# Editing an antibody Fv against a Listeria exonuclease domain-containing protein

Target, an exonuclease domain-containing protein from Listeria: MNHLDYVVFDFETANGSRTSPCSIGLVKYINGQKDSELYQLINPEEDFYPSNIRVHGIYPEDVWDAPNWLEAYPSIMSFIGDLPVAAHFATFDVNVFRATTEKYGLPLPENSYFCSCVLSQKILPLRSHKLNLVADYFGISFEHHHALEDAEVAADIVRELANIQRADSIAALVDSIGYQFGQINGSNFVKQKKTRSR

Starting antibody Fv: VH: EVQLVESGGGLVKPGGSLKLSCAASGFKSLDPTDSWVRQTPEKRLELVAHIARDGSKTYYPDTVKGRFTISRDNAKNTLYLQMSSLKSEDTAMYYCTRRIIGGPYEIYWGQGTTLTVSS VL: DIVMTQSHKFMSTSVGDRVSITCKASQDILMNLAWYQQRPGQSPKLLIYSADDRATGVPDRFTGSGSGTDFTFTISSVQAEDLAVYYCQQRWQPPTTFGGGTKLEIK

The predicted pose of the binder on its target:
Amino acid sequence: MNHLDYVVFDFETANGSRTSPCSIGLVKYINGQKDSELYQLINPEEDFYPSNIRVHGIYPEDVWDAPNWLEAYPSIMSFIGDLPVAAHFATFDVNVFRATTEKYGLPLPENSYFCSCVLSQKILPLRSHKLNLVADYFGISFEHHHALEDAEVAADIVRELANIQRADSIAALVDSIGYQFGQINGSNFVKQKKTRSR
Amino acid sequence: EVQLVESGGGLVKPGGSLKLSCAASGFKSLDPTDSWVRQTPEKRLELVAHIARDGSKTYYPDTVKGRFTISRDNAKNTLYLQMSSLKSEDTAMYYCTRRIIGGPYEIYWGQGTTLTVSS
Amino acid sequence: DIVMTQSHKFMSTSVGDRVSITCKASQDILMNLAWYQQRPGQSPKLLIYSADDRATGVPDRFTGSGSGTDFTFTISSVQAEDLAVYYCQQRWQPPTTFGGGTKLEIK
Repeated sequence: MNHLDYVVFDFETANGSRTSPCSIGLVKYINGQKDSELYQLINPEEDFYPSNIRVHGIYPEDVWDAPNWLEAYPSIMSFIGDLPVAAHFATFDVNVFRATTEKYGLPLPENSYFCSCVLSQKILPLRSHKLNLVADYFGISFEHHHALEDAEVAADIVRELANIQRADSIAALVDSIGYQFGQINGSNFVKQKKTRSR
Repeated sequence: EVQLVESGGGLVKPGGSLKLSCAASGFKSLDPTDSWVRQTPEKRLELVAHIARDGSKTYYPDTVKGRFTISRDNAKNTLYLQMSSLKSEDTAMYYCTRRIIGGPYEIYWGQGTTLTVSS
Repeated sequence: DIVMTQSHKFMSTSVGDRVSITCKASQDILMNLAWYQQRPGQSPKLLIYSADDRATGVPDRFTGSGSGTDFTFTISSVQAEDLAVYYCQQRWQPPTTFGGGTKLEIK
């Protein structure tokens, strides 16, 4: 892949369980340019905690007539296609994806994944790599209140980081920091192992 | 400023039909959930229709199910309530309401439009 | 449907008094209760959500409390402009339902 082709996603969760997504935002980039976006409220079929509601502003009544993950899954996978996916702090969001997919007896997709937070940590000279602080570093406008807007910011951050690293593909970007892709259905996003150092 | 403005109320005979409109303006979010709530002459409030954020699902209480239809035209930023087979007990002030998801908890109400069903 | 009951249809008070209005749900709604104020000739206005959180711009004298089935709305020091009907609403399960209203009269 010689082009910056990727999807960034962000979940909001109803409670402390990884099985409880109540919204997902997705933004797709093709050839380093925003191609499309998808925002979906999700009925987690689980209780909402007040602390989660205070963070994202999604209340139980907001998802009464939203699809559950089983019903939303085909549209989300069609949007993602075969592209590598990312999130800002991807360990959390990928684990939500895994947990809710398994909750509904669905197969995990084979898509590769990477983390914009880890990329930011390896590339940027900041004390904190929280989404809003990395956005500020690049002068990206940010109103933190919505999974789609957070995904948009993270997707712009990935493109900016690729520009700094002079990477013309996501594979080149991930390799430039000495990491290897995770897979949603498999291994995590981790440092490359030295296998033939002499 | 945000506004919801209802229109289309009036006097209708039993068995008649009427369509209410609610024009929305000043909202930044394009993803609201919308409802029609009526207030009877006895000042009771009751939900009569609800439409989901993406328009995919609607809800009606049994008292109006099959007679009322909620719809939304996103291009015109307008909510509708089509009412048919009207009964005297449908006499009320009809409000549109909008719930904005995300950020501070906000529910907006229009000023209302009056329906009178009388022979 | 969840039935919301406000046992007092009318309450009379004076400026400066503390007044409390009650609302009872027919089943556990946790904290998923809203309070509305409807002044004469106006549409309802949200005052309290999640049982005890004030909506934006609502004065400190308006508070909510309770959980489960029993809820209370309190005005700590009544003002003349607080002449209104007050409604509770559950937002826990569809359909959302309202209490019958309590009219606050100011002497």

Binder residues carry H: (heavy chain) or L: (light chain), and target residues have no prefix. Numbering is sequential along each chain.

The site combined a strand (Tyr39 to Leu41) with the stretch from His56 to Pro67, where acidic Glu61, Asp62 and Asp65 lay among Ile58, Tyr59 and Trp64. CDR-H2 met the strand and Asp65, CDR-H3 covered Gly57 to Asp62, and CDR-L3 reached Glu61 and Trp64.

Every structure and binding effect here was computed, not measured. Each mutant was compared with the baseline, the best design up to that point.

## 1. H:G102P

With H:G102P, predicted affinity decreased, so the starting design remained the baseline. In CDR-H3, H:Gly102 had formed a main-chain hydrogen bond with Gly57. Proline, which is rigid and lacks an amide hydrogen, lost that bond and rested against His146, apparently a poor exchange here.

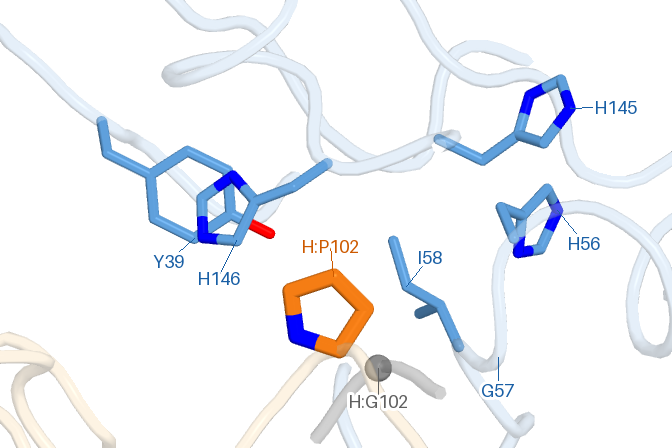
H:G102P near Gly57 and His146, with the old side chain gray, the new one orange and target residues blue. In every panel, a dashed line is a polar contact in that particular model; a bond that most other predictions lack is treated as absent in the text.

## 2. H:R53Q

H:R53Q improved the modelled interface and was carried forward. Glutamine kept this CDR-H2 position against Tyr39 and Leu41, though without arginine's hydrogen bond to the Tyr39 backbone. Meanwhile H:Asp54 gained a hydrogen bond to Gln40, H:Ile101 reached Leu41, and H:Gly103 bonded to the His56 backbone. A shorter, neutral side chain may have let the loops settle against the target.

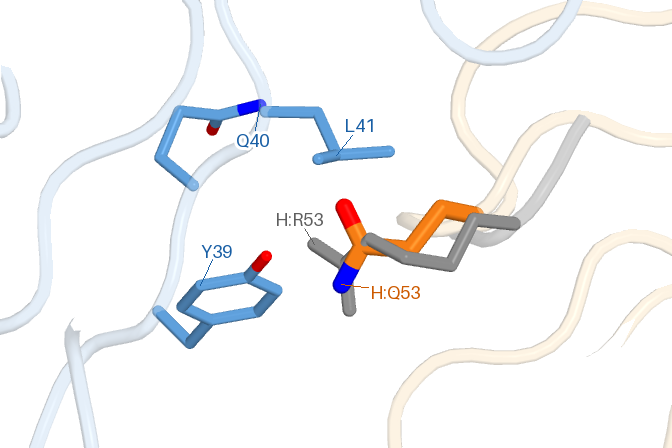
H:R53Q beside Tyr39, Gln40 and Leu41.

## 3. H:A52G + H:T58S + L:W92Y

Computed binding went up with H:A52G + H:T58S + L:W92Y, and all three edits joined the baseline. The new residues themselves made little contact: H:Gly52 and H:Ser58 only grazed Asp65, and L:Tyr92 lacked the earlier backbone hydrogen bond to Trp64.

Elsewhere, H:His50 settled against Asp65, H:Lys57 against Ala66 and H:Arg99 against Asp62, although the H:Arg99 salt bridge to Glu61 and the H:Gly103 bond disappeared. Smaller side chains may have made room for their neighbours, but no single edit could be credited.

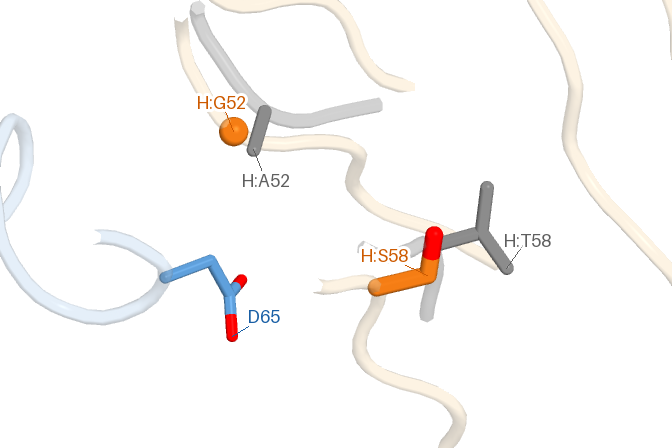
H:A52G and H:T58S near Asp65.

## 4. H:D54S

H:D54S made the Fv far less likely to bind, by the model, and was dropped. The CDR-H2 aspartate had lain against Gln40 and hydrogen-bonded to it, whereas serine found no lasting partner. Neighbouring contacts with Tyr39, Leu41 and Asp65 also went, despite new hydrogen bonds to Asp65 and Asp47. Serine was probably too short to hold this edge of the interface.

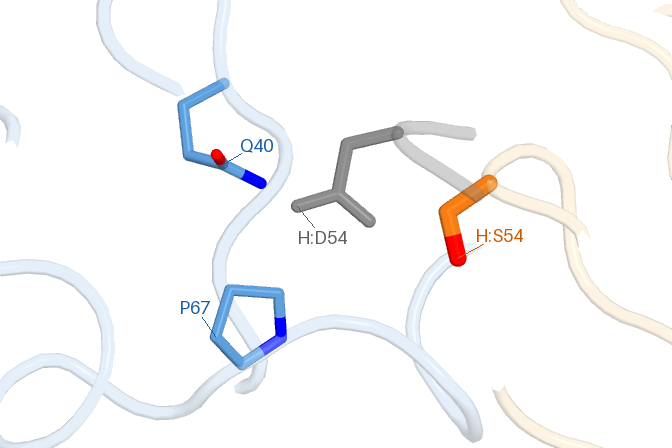
H:D54S near Gln40 and Pro67.

## 5. H:P32Y

Predicted affinity increased with H:P32Y, which entered the baseline. Neither residue at this CDR-H1 position made lasting contact with the target. Its neighbour H:Asp31, however, now lay against Tyr39 and hydrogen-bonded to both Tyr39 and His146, while H:Gln53 lost backbone bonds to the strand and H:Ile101 left Leu41. Replacing proline plausibly freed the loop to present the aspartate.

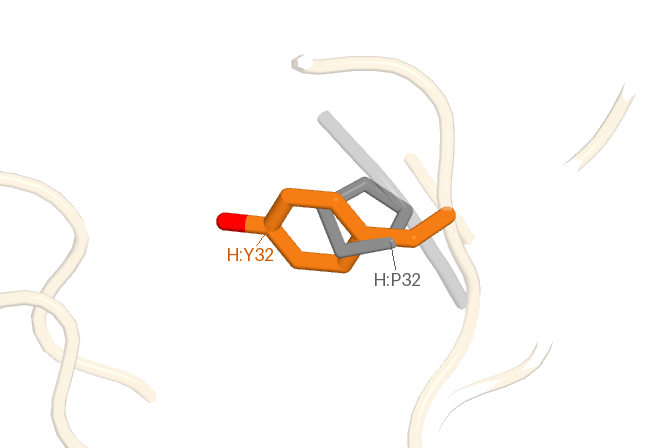
H:P32Y, with no target residue near enough to be drawn.

## 6. H:T33R + L:M31E + L:P94L

The modelled interface deteriorated sharply with H:T33R + L:M31E + L:P94L, and none was kept. In CDR-H1, H:Arg33 added a salt bridge to Asp65 and a hydrogen bond to the Asp62 backbone. L:Glu31 reached Pro50, and L:Leu94 stayed against Trp64. But the Fv moved on the target, and H:Asp31 lost Tyr39 and His146. An attractive new charge pair may have come at the expense of the overall fit.

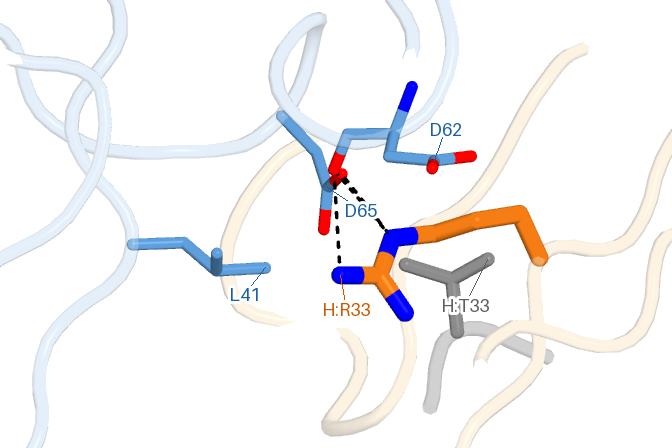
H:T33R near Asp62 and Asp65.

## 7. H:R99H + L:Y92W + L:T96A

The mutant H:R99H + L:Y92W + L:T96A was expected to be a much weaker binder and was set aside. H:Arg99 had bridged the Gly57 backbone and the charge of Asp62. Histidine, shorter and mostly neutral, kept only a hydrogen bond to Asp62. In CDR-L3, L:Trp92 merely brushed Trp64, while L:Ala96 sat against it. Losing arginine was the likeliest cause, though that edit was not isolated.

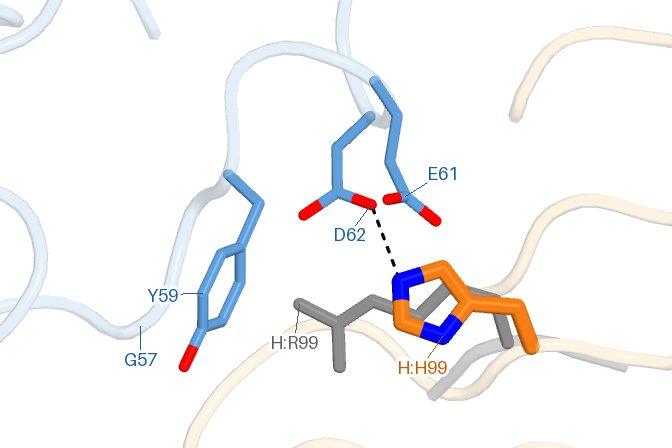
H:R99H near Gly57 and Asp62.

## 8. L:P94L

On its own, L:P94L lowered computed binding and was not adopted. Both residues lay against Trp64, and H:Arg99 even regained its salt bridge to Glu61, so the contacts did not explain the loss. Proline's ring may have held CDR-L3 in a useful shape.

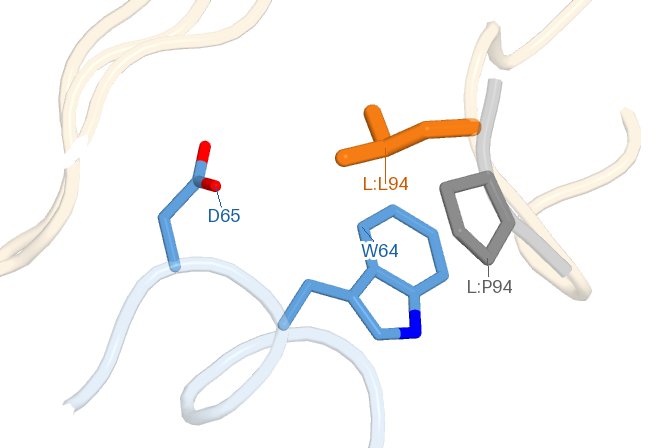
L:P94L beside Trp64 and Asp65.

## 9. L:M31E

L:M31E left predicted affinity essentially unchanged, and the baseline stood. Methionine at this CDR-L1 position had no regular target partner, and glutamate only skimmed Pro50. The position seemed too peripheral for the added charge to matter.

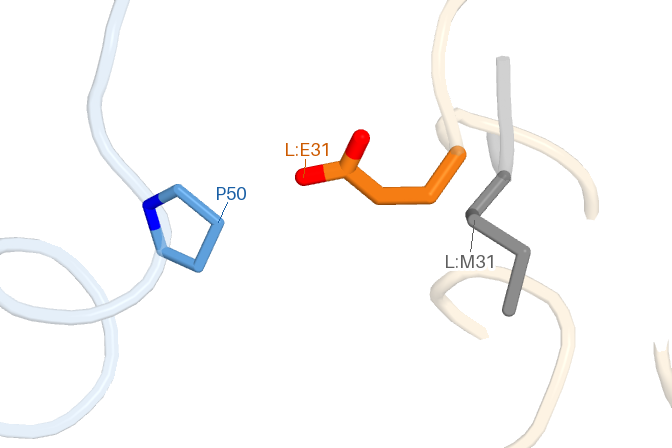
L:M31E near Pro50.

## 10. H:D54S

Tried on the baseline that now carried H:Tyr32, H:D54S was less likely to bind, by the model, and was again dropped. The Gln40 hydrogen bond vanished, serine made only glancing contact with Pro67, and H:Arg99 sat less snugly against Asp62. The penalty was smaller than before but again suggested that aspartate's reach mattered.

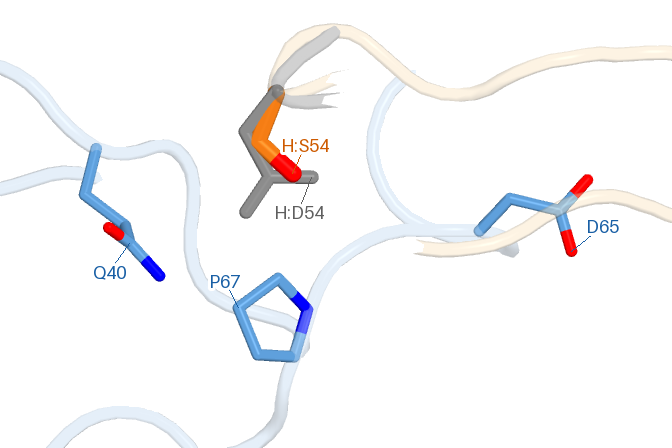
H:D54S among Gln40, Asp65 and Pro67.

## 11. H:Q53E + H:Y59F + H:I101F

Computed binding went down steeply with H:Q53E + H:Y59F + H:I101F, so the baseline stayed. H:Glu53 left Tyr39 and scarcely reached Leu41, and H:Phe59 lost tyrosine's faint contact with Asp65. In CDR-H3, H:Phe101 kept Asp62 but traded Ile58 for Leu41. H:Asp31 also lost both partners. Extra negative charge near an acidic site, or the bulkier ring, could have been responsible.

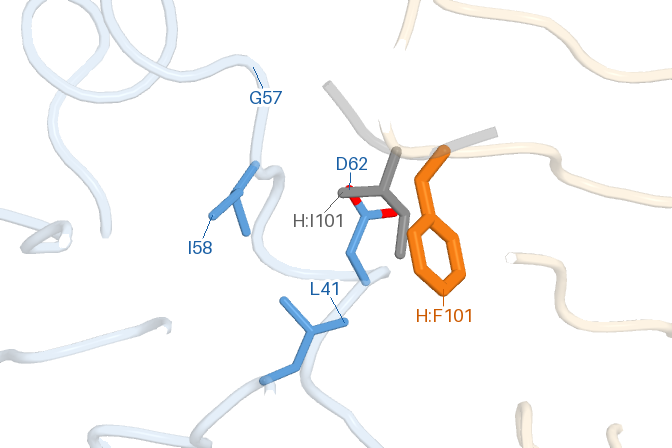
H:I101F among Leu41, Ile58 and Asp62.

## 12. H:T33R + H:D54T + L:Y92W

With H:T33R + H:D54T + L:Y92W, the modelled interface deteriorated, and the edits were discarded. H:Arg33 again formed a salt bridge with Asp65, this time also bonding to the Glu61 backbone. However, H:Thr54 failed to keep the Gln40 hydrogen bond, H:Asp31 lost His146, and L:Trp92 stayed at the fringe of Trp64. The arginine's gains apparently did not cover these losses.

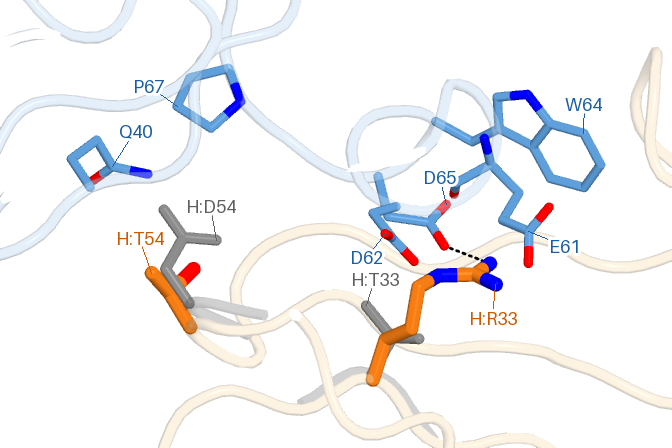
H:T33R and H:D54T near Gln40, Glu61, Asp62 and Asp65.

## 13. H:G102P

On the current baseline, H:G102P made no clear difference to computed binding and was not retained. The Gly57 bond was again lost, as were the hydrogen bonds of H:Asp31. This time, though, proline nestled against Tyr39 and Ile58 as well as His146, and H:Gln53 recovered its backbone bonds to the strand. These gains may have supplied the compensation missing in the first mutant.

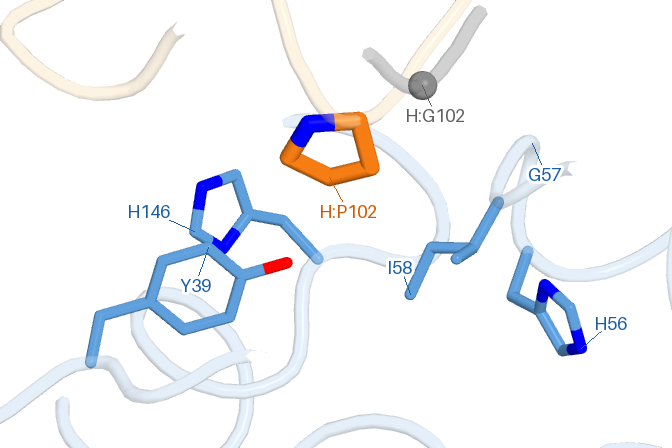
H:G102P among Tyr39, Gly57, Ile58 and His146.

## 14. H:Y105R

Predicted affinity decreased greatly with H:Y105R, which was rejected. The CDR-H3 tyrosine had laid its ring against the target's Tyr59 and hydrogen-bonded to Glu61. Arginine did neither, only brushing Tyr59 and the like-charged Arg54, and H:Asp31 lost Tyr39. Even near an acidic residue, positive charge seemed no substitute for a ring with a well-placed hydroxyl.

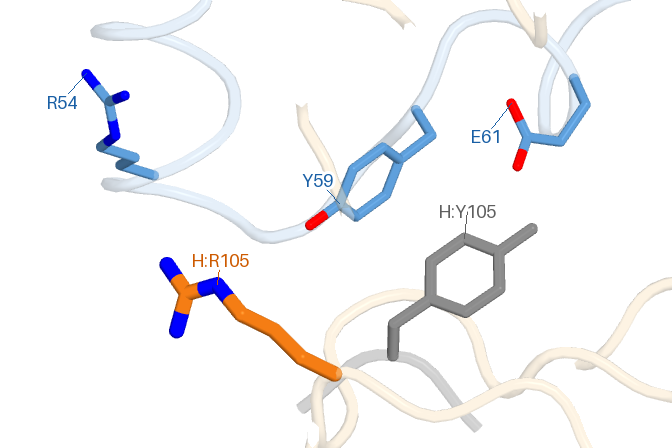
H:Y105R near Arg54, Tyr59 and Glu61.

## 15. H:D31G + H:H50L + H:G102E

H:D31G + H:H50L + H:G102E gave what was expected to be a weaker binder, leaving the baseline in place. H:Gly31 gave up Tyr39 and His146, H:Leu50 met Trp64 instead of Asp65, and H:Glu102 exchanged the Gly57 bond for one to Tyr39. The Fv repositioned, taking H:Asp54 away from Gln40 and close to the like charge of Asp65. Any of these changes could have contributed.

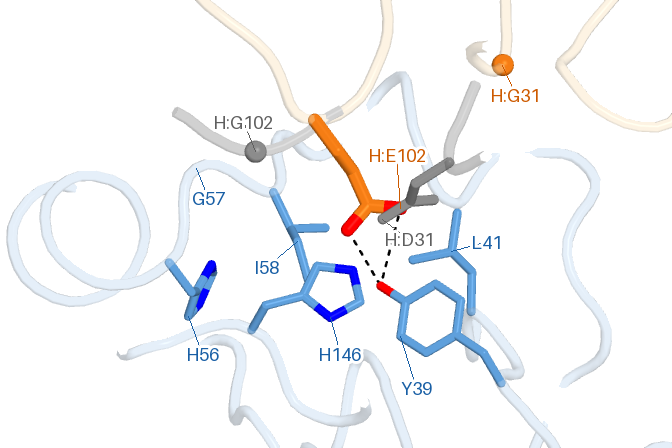
H:G102E and H:D31G near Tyr39, Gly57, Ile58 and His146.

## 16. H:S56G

By the model, H:S56G was far less likely to bind, and it was not kept. Serine had made only slight contact with Pro67, yet its removal cost H:Asp54 its Gln40 bond, H:His50 its fit against Asp65, and H:Lys57 its contact with Ala66. Glycine probably loosened the CDR-H2 turn that positioned them.

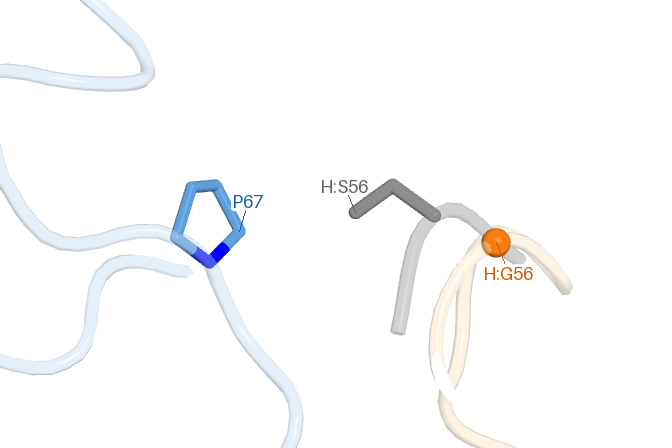
H:S56G near Pro67.

## What the target wants

The best design was the fifth mutant, carrying H:P32Y + H:A52G + H:R53Q + H:T58S + L:W92Y. Its predicted affinity was far above that of the start, and its interface was modelled with confidence.

Final Fv: VH: EVQLVESGGGLVKPGGSLKLSCAASGFKSLDYTDSWVRQTPEKRLELVAHIGQDGSKSYYPDTVKGRFTISRDNAKNTLYLQMSSLKSEDTAMYYCTRRIIGGPYEIYWGQGTTLTVSS VL: DIVMTQSHKFMSTSVGDRVSITCKASQDILMNLAWYQQRPGQSPKLLIYSADDRATGVPDRFTGSGSGTDFTFTISSVQAEDLAVYYCQQRYQPPTTFGGGTKLEIK

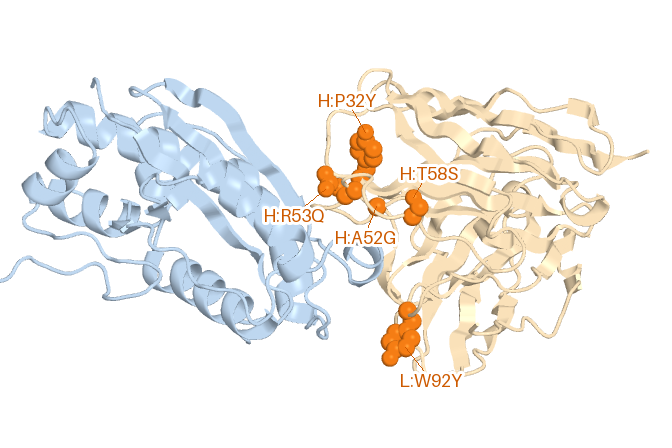
The final complex, with the target pale blue, the binder pale orange and side chains that differ from the start as orange spheres.

At the acidic centre, the predictions favored long, positive side chains: H:Arg99 for Asp62 and the Gly57 backbone and, though neither was edited, L:Arg91 for Glu61 and H:Lys57 for Glu71. Around them they favored a hydroxyl-bearing ring at H:Tyr105 for Tyr59 and Glu61, and compact L:Pro94 against Trp64. H:Ile101 on Ile58 and H:His50 on Asp65 completed this face, but were changed only in combinations.

Along the strand, they favored neutral H:Gln53 against Tyr39 and Leu41, flanked by hydrogen-bonding aspartates: H:Asp54 for Gln40 and H:Asp31 for Tyr39 and His146. Loop shape appeared to matter too, with tyrosine preferred over proline at H:32, serine over glycine at H:56, and nothing tried surpassing glycine at H:102.

The predictions argued against shortening H:Asp54, replacing H:Tyr105 with arginine, loosening CDR-H2 at H:Ser56, and pursuing new salt bridges at the cost of the existing hydrogen bonds.